# A nanobody CDR3 against a LysR family regulator

Target, a LysR family transcriptional regulator from Hyphomicrobiales (possibly a single domain of it): MDAEALNTFLTVYRQRGFSNAARVLNRTQPAISHRISLLEQELGIPLFERMSTGIALSQAGRVLLPYP

Starting binder, a 126-residue nanobody: QVQLVESGGGSVQAGGSLRLSCAASGNTSIIKVMGWFRQAPGKEREGVAALVTGSGKTYYADSVKGRFTVSLDNAKNTVYLQMNSLKPEDTALYYCAASLYPGRGKLGSEDSMDYWGQGTQVTVSA

Backbone model:
């Protein structure tokens, strides 16, 4: 996993959504969605869950968070 | 690059049926979710049904469960929405949508979808 992939993950988490992360990173939303999908394939774990209000960090995805 | 084209909309009487189609083209191998949303005049767009392309799992809004069925033809990259027992409140512009991220669980919000079709009108008269 490279640093760009991790930064994308953290940005989605911090911005609370793929569209918000796309705006911050100057990328399209599909590019963000695809990058996170590829990261999940590489790690073999789910990173986010779909909710009626958007997406949320999954329990398994917490392993990628930095400590406080 | 993914394009979505809906078809099959029209007018029917209450109790009737329609089948909507959404043909996907372009880089379709990376699509992980396909679904249907609808927007009635003066209302917010709402999720109707979704299908996860890998597992085949489907999800439905409570208002359409038992009446609508979403399905996928992998060979044609086409998702369908079979709408039975139609009611006047089903009148709306129906959108096909796709996401490149599989996620977990539910229909999701429109903000989680990556590509949208232009919509097809469904009108159900009393």
């Amino acid at each position: 996993m490279d640093a760009e992939a991790l930064n994308t993950f953290l940005t989605v988490y911090r911005q609370r959504g793929f569209s918000n992360a796309a705006r911050v990173l100057n990328r399209t939303q599909p590019a963000i969605s695809h990058r996170i999908s590829l990261l999940e394939q590489e790690l073999g774990i789910p990173l986010f869950e779909r909710m009626s209000t958007g997406i949320a960090l999954s329990q398994a995805g917490r392993v990628l968070l930095p400590y406080p | 690059q993914v394009q979505l084209v809906e078809s099959g909309g029209g007018s029917v009487q209450a109790g009737g049926s329609l089948r909507l189609s959404c043909a996907a083209s372009g880089n379709t191998s990376i699509i992980k979710v396909m679904g249907w949303f609808r927007q009635a005049p003066g209302k917010e767009r709402e999720g109707v049904a979704a299908l996860v392309t890998g597992s085949g799992k489907t999800y439905y809004a409570d208002s359409v469960k038992g009446r609508f069925t979403v399905s996928l033809d992998n060979a044609k990259n086409t998702v369908y929405l079979q709408m039975n027992s139609l009611k006047p409140e089903d009148t709306a512009l129906y959108y096909c949508a796709a996401s490149l991220y599989p996620g977990r669980g539910k229909l999701g919000s429109e903000d989680s979808m990556d590509y949208w079709g232009q919509g097809t009108q469904v009108t159900v008269s009393a």

The site on the target has a helical part, including F18 and the stretch from Q29 to Q41, and an adjoining pair of strands that includes F48, E49, R50 and I55. The binder meets it mainly through CDR3, with I30 of CDR1 resting on target H34. Residues are numbered sequentially along each chain, not by an antibody scheme. All structures and outcomes here are computed predictions, and none comes from an experiment. Each trial edits the binder and is compared with the best design so far.

## CDR3 across the helix and strands

The first trial combines D114->H and Y115->V. Binder D114 hydrogen bonds to target Q29 and S33, and both original residues lie against P30. The variant ranks far lower, and no reliable bound arrangement emerges. Losing the carboxylate or the aromatic ring could loosen the hold on this helix, but the two effects cannot be separated.

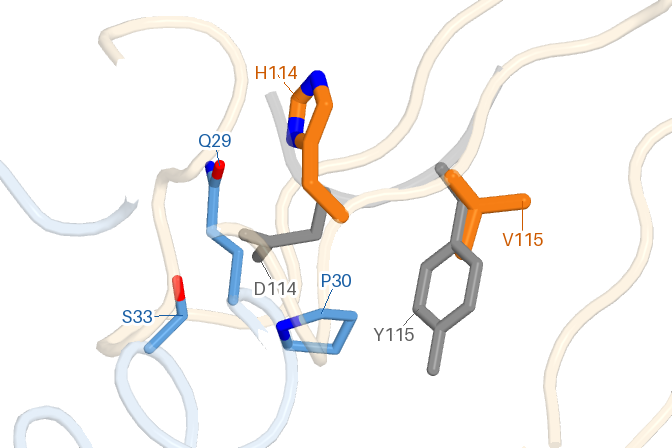
D114->H and Y115->V overlaid on the earlier pose near Q29, P30 and S33, with old side chains gray, new ones orange and target residues blue. Dashes in these pictures mark polar contacts in a single prediction; some don't hold up in repeat predictions, and the text doesn't count them.

Trial 2 makes R104->T. The arginine rests on target P46 and E49, while its backbone hydrogen bonds to that of R50. The edit is predicted to strengthen binding and is carried forward. Threonine keeps the backbone bond and gives up the side-chain packing. Its branched shape may favor an extended backbone beside the target strand, and it removes a positive charge near R50.

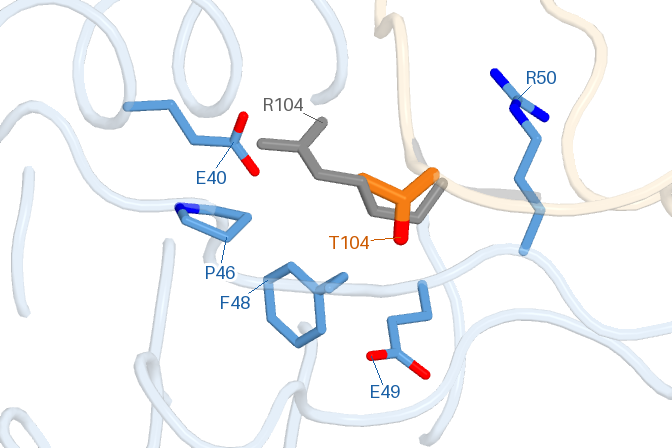
R104->T with target E40, P46, F48, E49 and R50.

In trial 3, L100->E accompanies G103->E. The leucine covers target P30, S33 and H34, and the glycine only grazes F48 and R50. This pair underperforms badly in silico, leaving the binder's placement uncertain. A charge may be a poor substitute for nonpolar packing on the helix, or position 103 may lack room for a side chain.

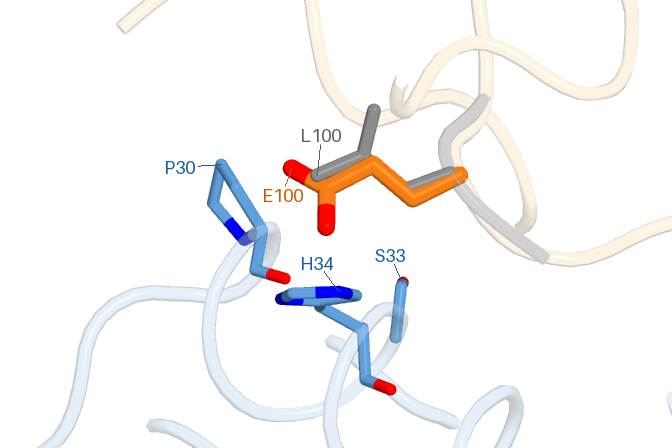
L100->E overlaid on the earlier pose beside target P30, S33 and H34.

Trial 4 introduces S112->G and M113->Y. The serine hydrogen bonds to target R50 and touches I55, while the methionine's backbone bonds to Q29. The predicted effect is positive, and both edits are kept. G112 binds R50 through its backbone, and Y113 preserves the bond to Q29. Glycine may let the loop settle closer to R50, although neither edit can be credited alone.

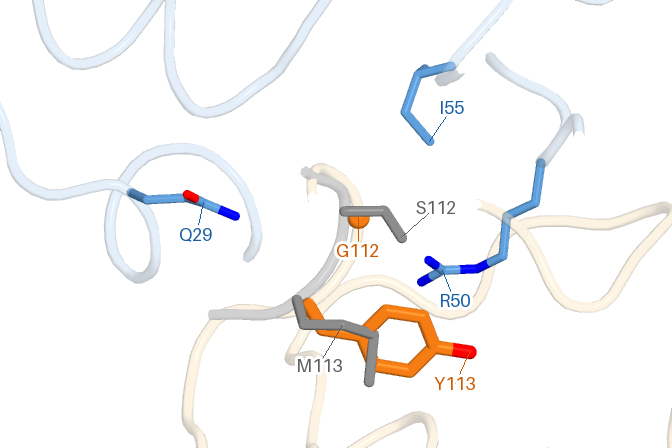
S112->G and M113->Y with target Q29, R50 and I55.

Trial 5 pairs S99->W with S109->H. Binder S99 hydrogen bonds to target R50, whereas S109 only brushes the turn from M51 to G54. The design ranks far worse and has no dependable predicted pose. Tryptophan removes the hydroxyl and may crowd R50, but the histidine could also be responsible.

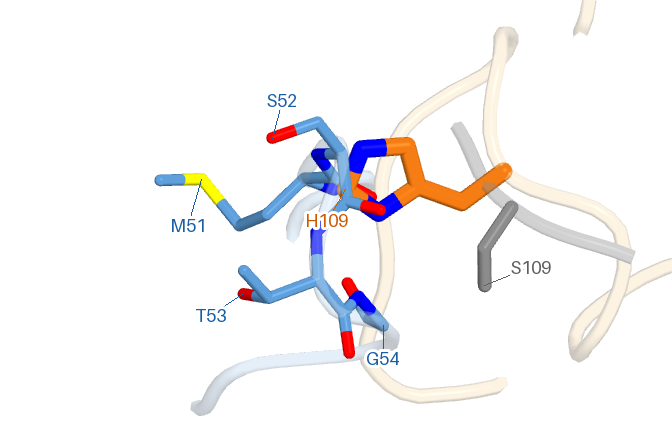
S109->H overlaid on the earlier pose near target M51, S52, T53 and G54.

## The pocket between F18 and E40 and the R50 contacts

Trial 6 makes Y101->L. The tyrosine sits among target F18, S33, I36, S37, E40 and F48, hydrogen bonding to E40 and the F48 backbone, while its own backbone bonds to R50. The edit is predicted to weaken binding greatly. Leucine keeps the R50 bond and much of the packing but reaches neither E40 nor F48. Binder I30 also leaves H34 and L100 leaves S33, despite new contacts from T104 to E49 and D111 to S19. A short nonpolar side chain apparently cannot satisfy the pocket's polar end.

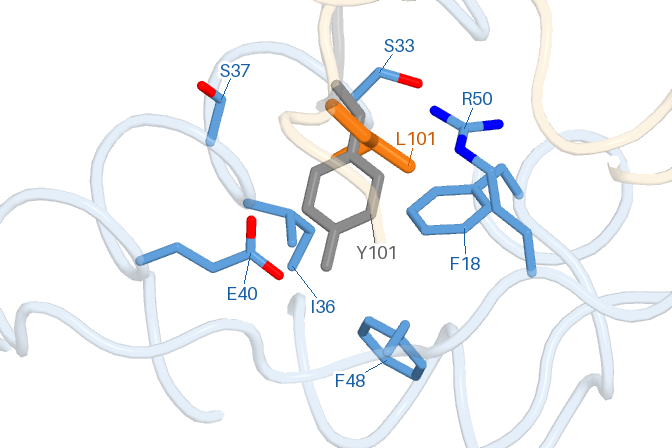
Y101->L among target F18, S33, I36, S37, E40, F48 and R50.

Trial 7 tries G112->A, where the glycine backbone bonds to target R50. It ranks much lower. Alanine packs against I55, but the hydrogen bond is gone. The earlier serine could reach R50 with its hydroxyl, so the likely problem is a methyl group that disturbs the backbone's approach and offers no polar substitute.

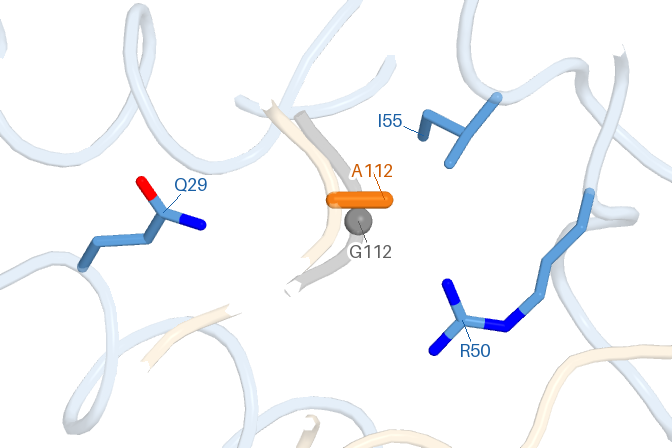
G112->A with target Q29, R50 and I55.

T104->D and D111->S make up trial 8. Both original residues bind through their backbones, T104 to target R50 and D111 to Q29. The predicted effect is strongly negative, with no trustworthy pose. Aspartate at 104 might be repelled by target E49, or the aspartate at 111 might be needed to shape the loop.

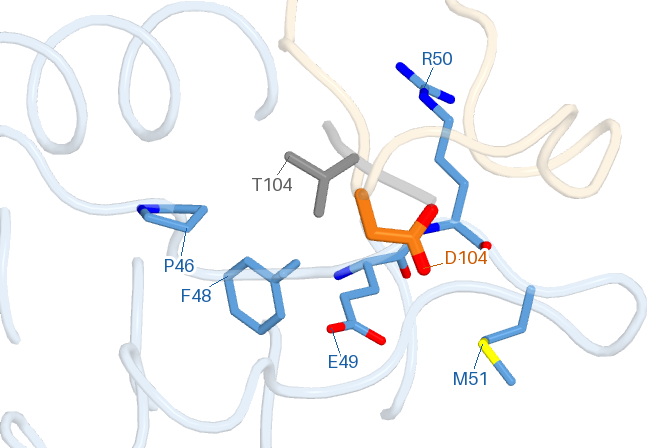
T104->D overlaid on the earlier pose near target P46, F48, E49, R50 and M51.

Trial 9 makes Y101->I, again replacing the ring that spans the pocket from target F18 to E40 and F48. The variant falls far down the ranking. Isoleucine, like leucine, misses E40 and F48. Binder P102 and T104 also lose their bonds to R50 and I30 leaves H34, while D111 gains a bond to S19. This suggests that the tyrosine helps position the neighboring backbone.

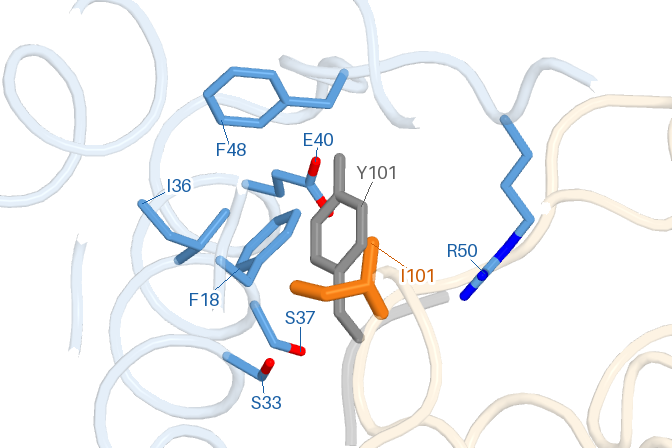
Y101->I among target F18, S33, I36, S37, E40, F48 and R50.

Trial 10 makes P102->A at a residue whose backbone bonds to target R50. The ranking is essentially unchanged, and proline stays. Alanine makes the same bond, so the proline ring seems dispensable for this contact.

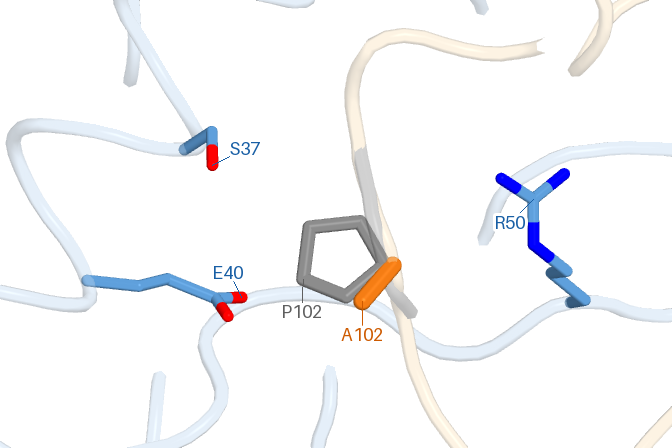
P102->A with target S37, E40 and R50.

## Along CDR3 from the pocket to the Q29 helix

Trial 11 makes K106->G, replacing a lysine that has only marginal contact with target R50. The design outperforms the best design so far in silico and takes its place. Glycine is just as peripheral, so the contacts do not explain the gain. Added backbone freedom or less positive charge near R50 may contribute.

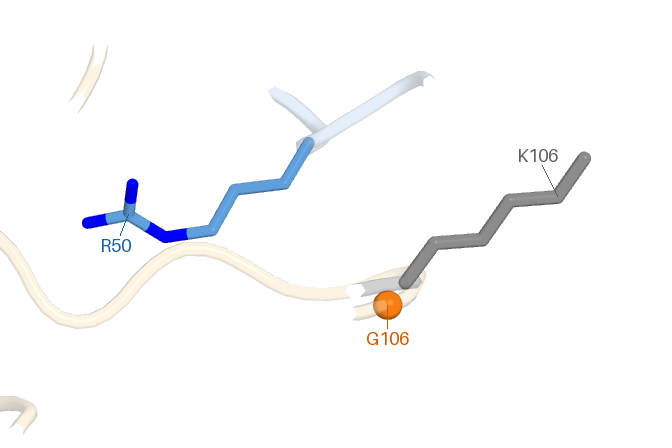
K106->G near target R50.

Trial 12 combines T104->R and S109->P. The threonine pairs its backbone with target R50, and the serine lightly touches M51 through G54. The result ranks far worse. Arginine regains P46 and E49, proline packs on G54 and I55, and binder D111 forms new bonds to F18 and S19. Arginine was already the poorer choice in trial 2, and proline may further constrain the loop.

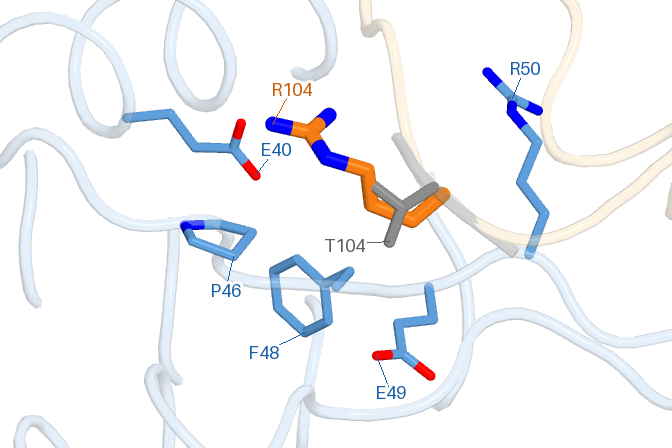
T104->R with target E40, P46, F48, E49 and R50.

Trial 13, Y101->F, removes only the hydroxyl from the ring that packs in the pocket and bonds to target E40 and the F48 backbone. Predicted binding weakens sharply. Phenylalanine retains most of the packing and adds I55, while binder P102 takes over contact with S37, but the side-chain hydrogen bonds disappear. All the replacements at 101 share that loss, which points to the hydroxyl as decisive.

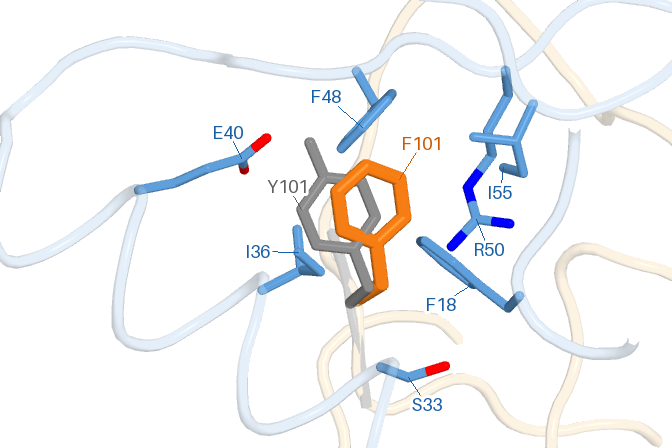
Y101->F among target F18, S33, I36, E40, F48, R50 and I55.

In trial 14, G106->W comes with E110->A. The glycine skims target R50, and the glutamate has no lasting target contact. The variant underperforms by a wide margin in silico. W106 pairs its backbone with R50 and packs on M51 and S52, while A110 stays clear of the target. However, binder P102 loses its bond to R50 and D111 its bond to Q29. The loop appears to rearrange, and either edit could be the cause.

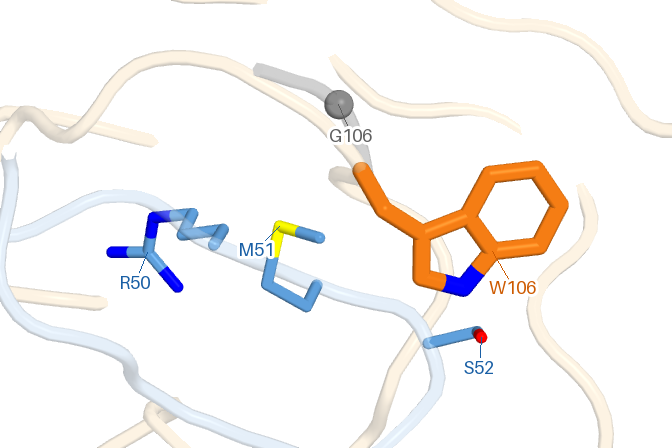
G106->W with target R50, M51 and S52.

Trial 15 makes D111->L, where the aspartate's backbone bonds to target Q29. It ranks far lower, and the complex cannot be modelled with confidence. The backbone bond alone does not explain this sensitivity. Aspartate may support the loop's shape, or complement the nearby target R16, in a way leucine cannot.

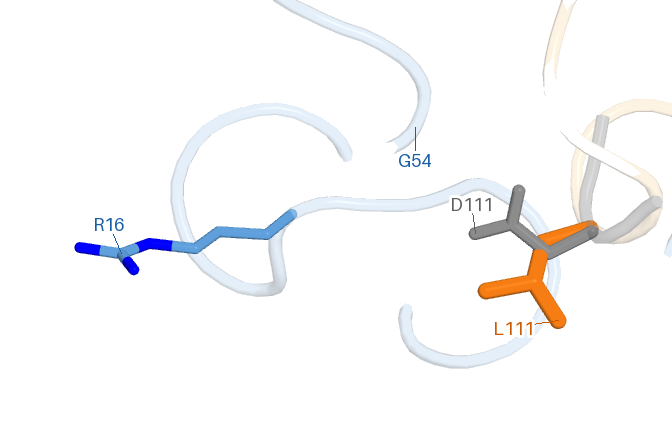
D111->L overlaid on the earlier pose near target R16 and G54.

Trial 16 makes G106->I, at the glycine lying just within reach of target R50. The predicted effect is large and negative. Isoleucine itself hardly touches the target, but the contacts further along change. Binder G108 pairs with S52, D111 trades Q29 for R50 and I55, and G112 loses R50. A stiff, bulky residue probably redirects the loop more than the flexible lysine or glycine does.

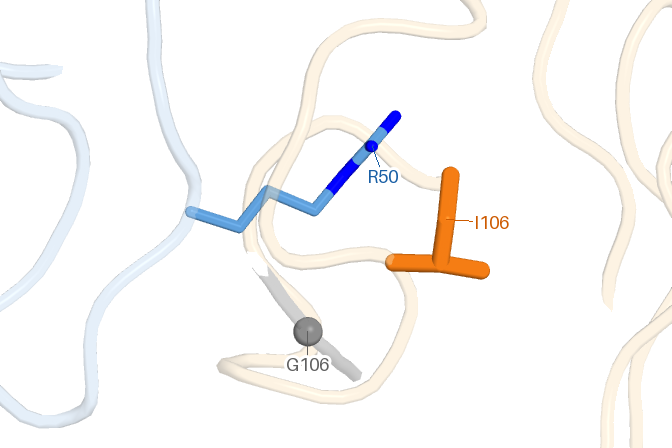
G106->I near target R50.

Trial 17 makes D114->N. The aspartate bonds to target Q29 and S33 and rests on P30. This edit is predicted to weaken binding severely. Asparagine keeps S33 and P30 but loses Q29, while binder L100 slips off S33 and D111 gains bonds to F18 and S19. The helix seems to favor a charged carboxylate over an amide of similar size.

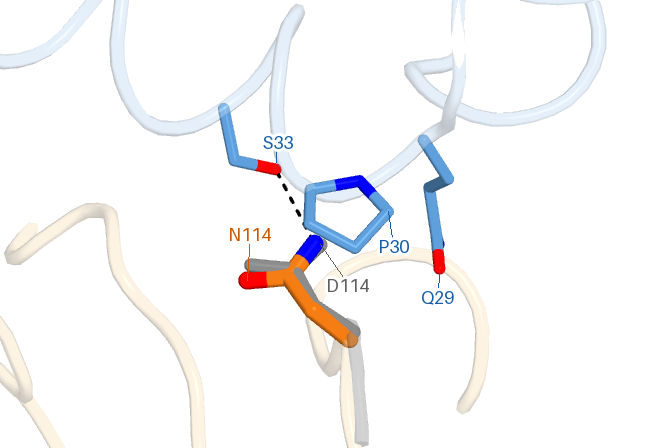
D114->N with target Q29, P30 and S33.

Trial 18 makes T104->R and Y113->M, at residues whose backbones bond to target R50 and Q29, respectively. The design ranks worse. Both bonds persist and arginine adds packing on P46, so the contacts offer little explanation. The result agrees with the earlier preference for threonine and leaves the tyrosine's own contribution unresolved.

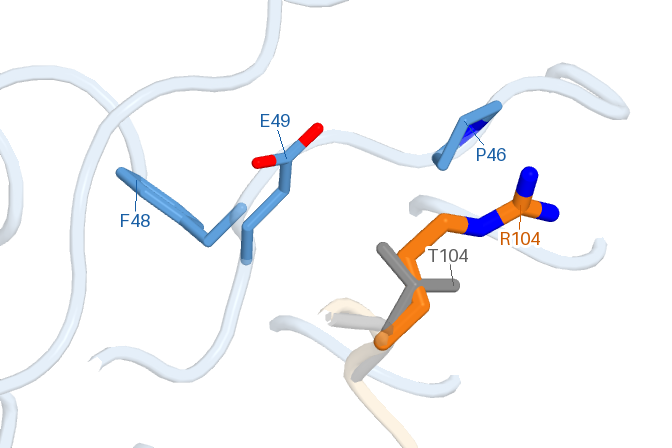
T104->R with target P46, F48 and E49.

## What the target wants from a binder

The best design overall is that of trial 11, carrying R104->T, K106->G, S112->G and M113->Y. It ranks far above the start, and its interface is predicted with confidence.

Final sequence: QVQLVESGGGSVQAGGSLRLSCAASGNTSIIKVMGWFRQAPGKEREGVAALVTGSGKTYYADSVKGRFTVSLDNAKNTVYLQMNSLKPEDTALYYCAASLYPGTGGLGSEDGYDYWGQGTQVTVSA

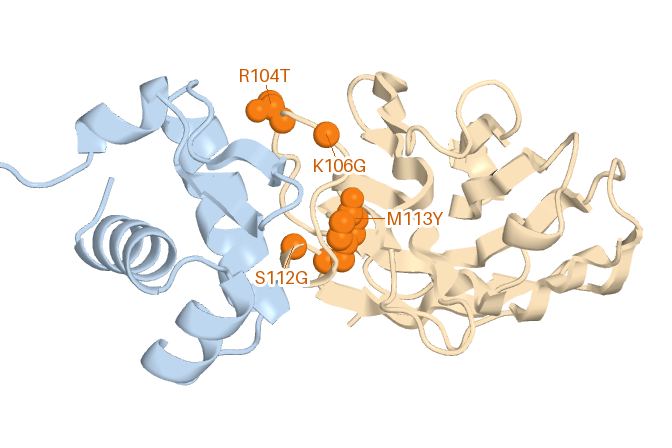
The final complex, with the target pale blue, the binder pale orange and side chains that differ from the start as orange spheres.

The predictions favor a tyrosine at binder position 101, with its ring in the F18, I36 and F48 pocket and its hydroxyl reaching E40 and the F48 backbone. They also favor aspartate at 114, bonded to target Q29 and S33, and aspartate at 111, whose role is less clear. Binder L100 and Y115 supply packing around target P30, and S99 bonds to R50. These are reasonable to retain, although each was changed only alongside another residue.

Much of the remaining interface is binder backbone: 101, 102, 104 and 112 bond to target R50, and 111 and 113 to Q29. The side chains favored around this network are mostly small, with threonine at 104, glycine at 106 and 112, and either proline or alanine at 102. Tyrosine is accommodated at 113.

The predictions argue against removing the hydroxyl at 101, neutralizing 114, and placing arginine at 104, bulky hydrophobic residues at 106 or 111, or alanine at 112. New contacts with target S19, S52 or I55 do not appear to compensate for disturbing the hydrogen bonds to Q29, E40 and R50.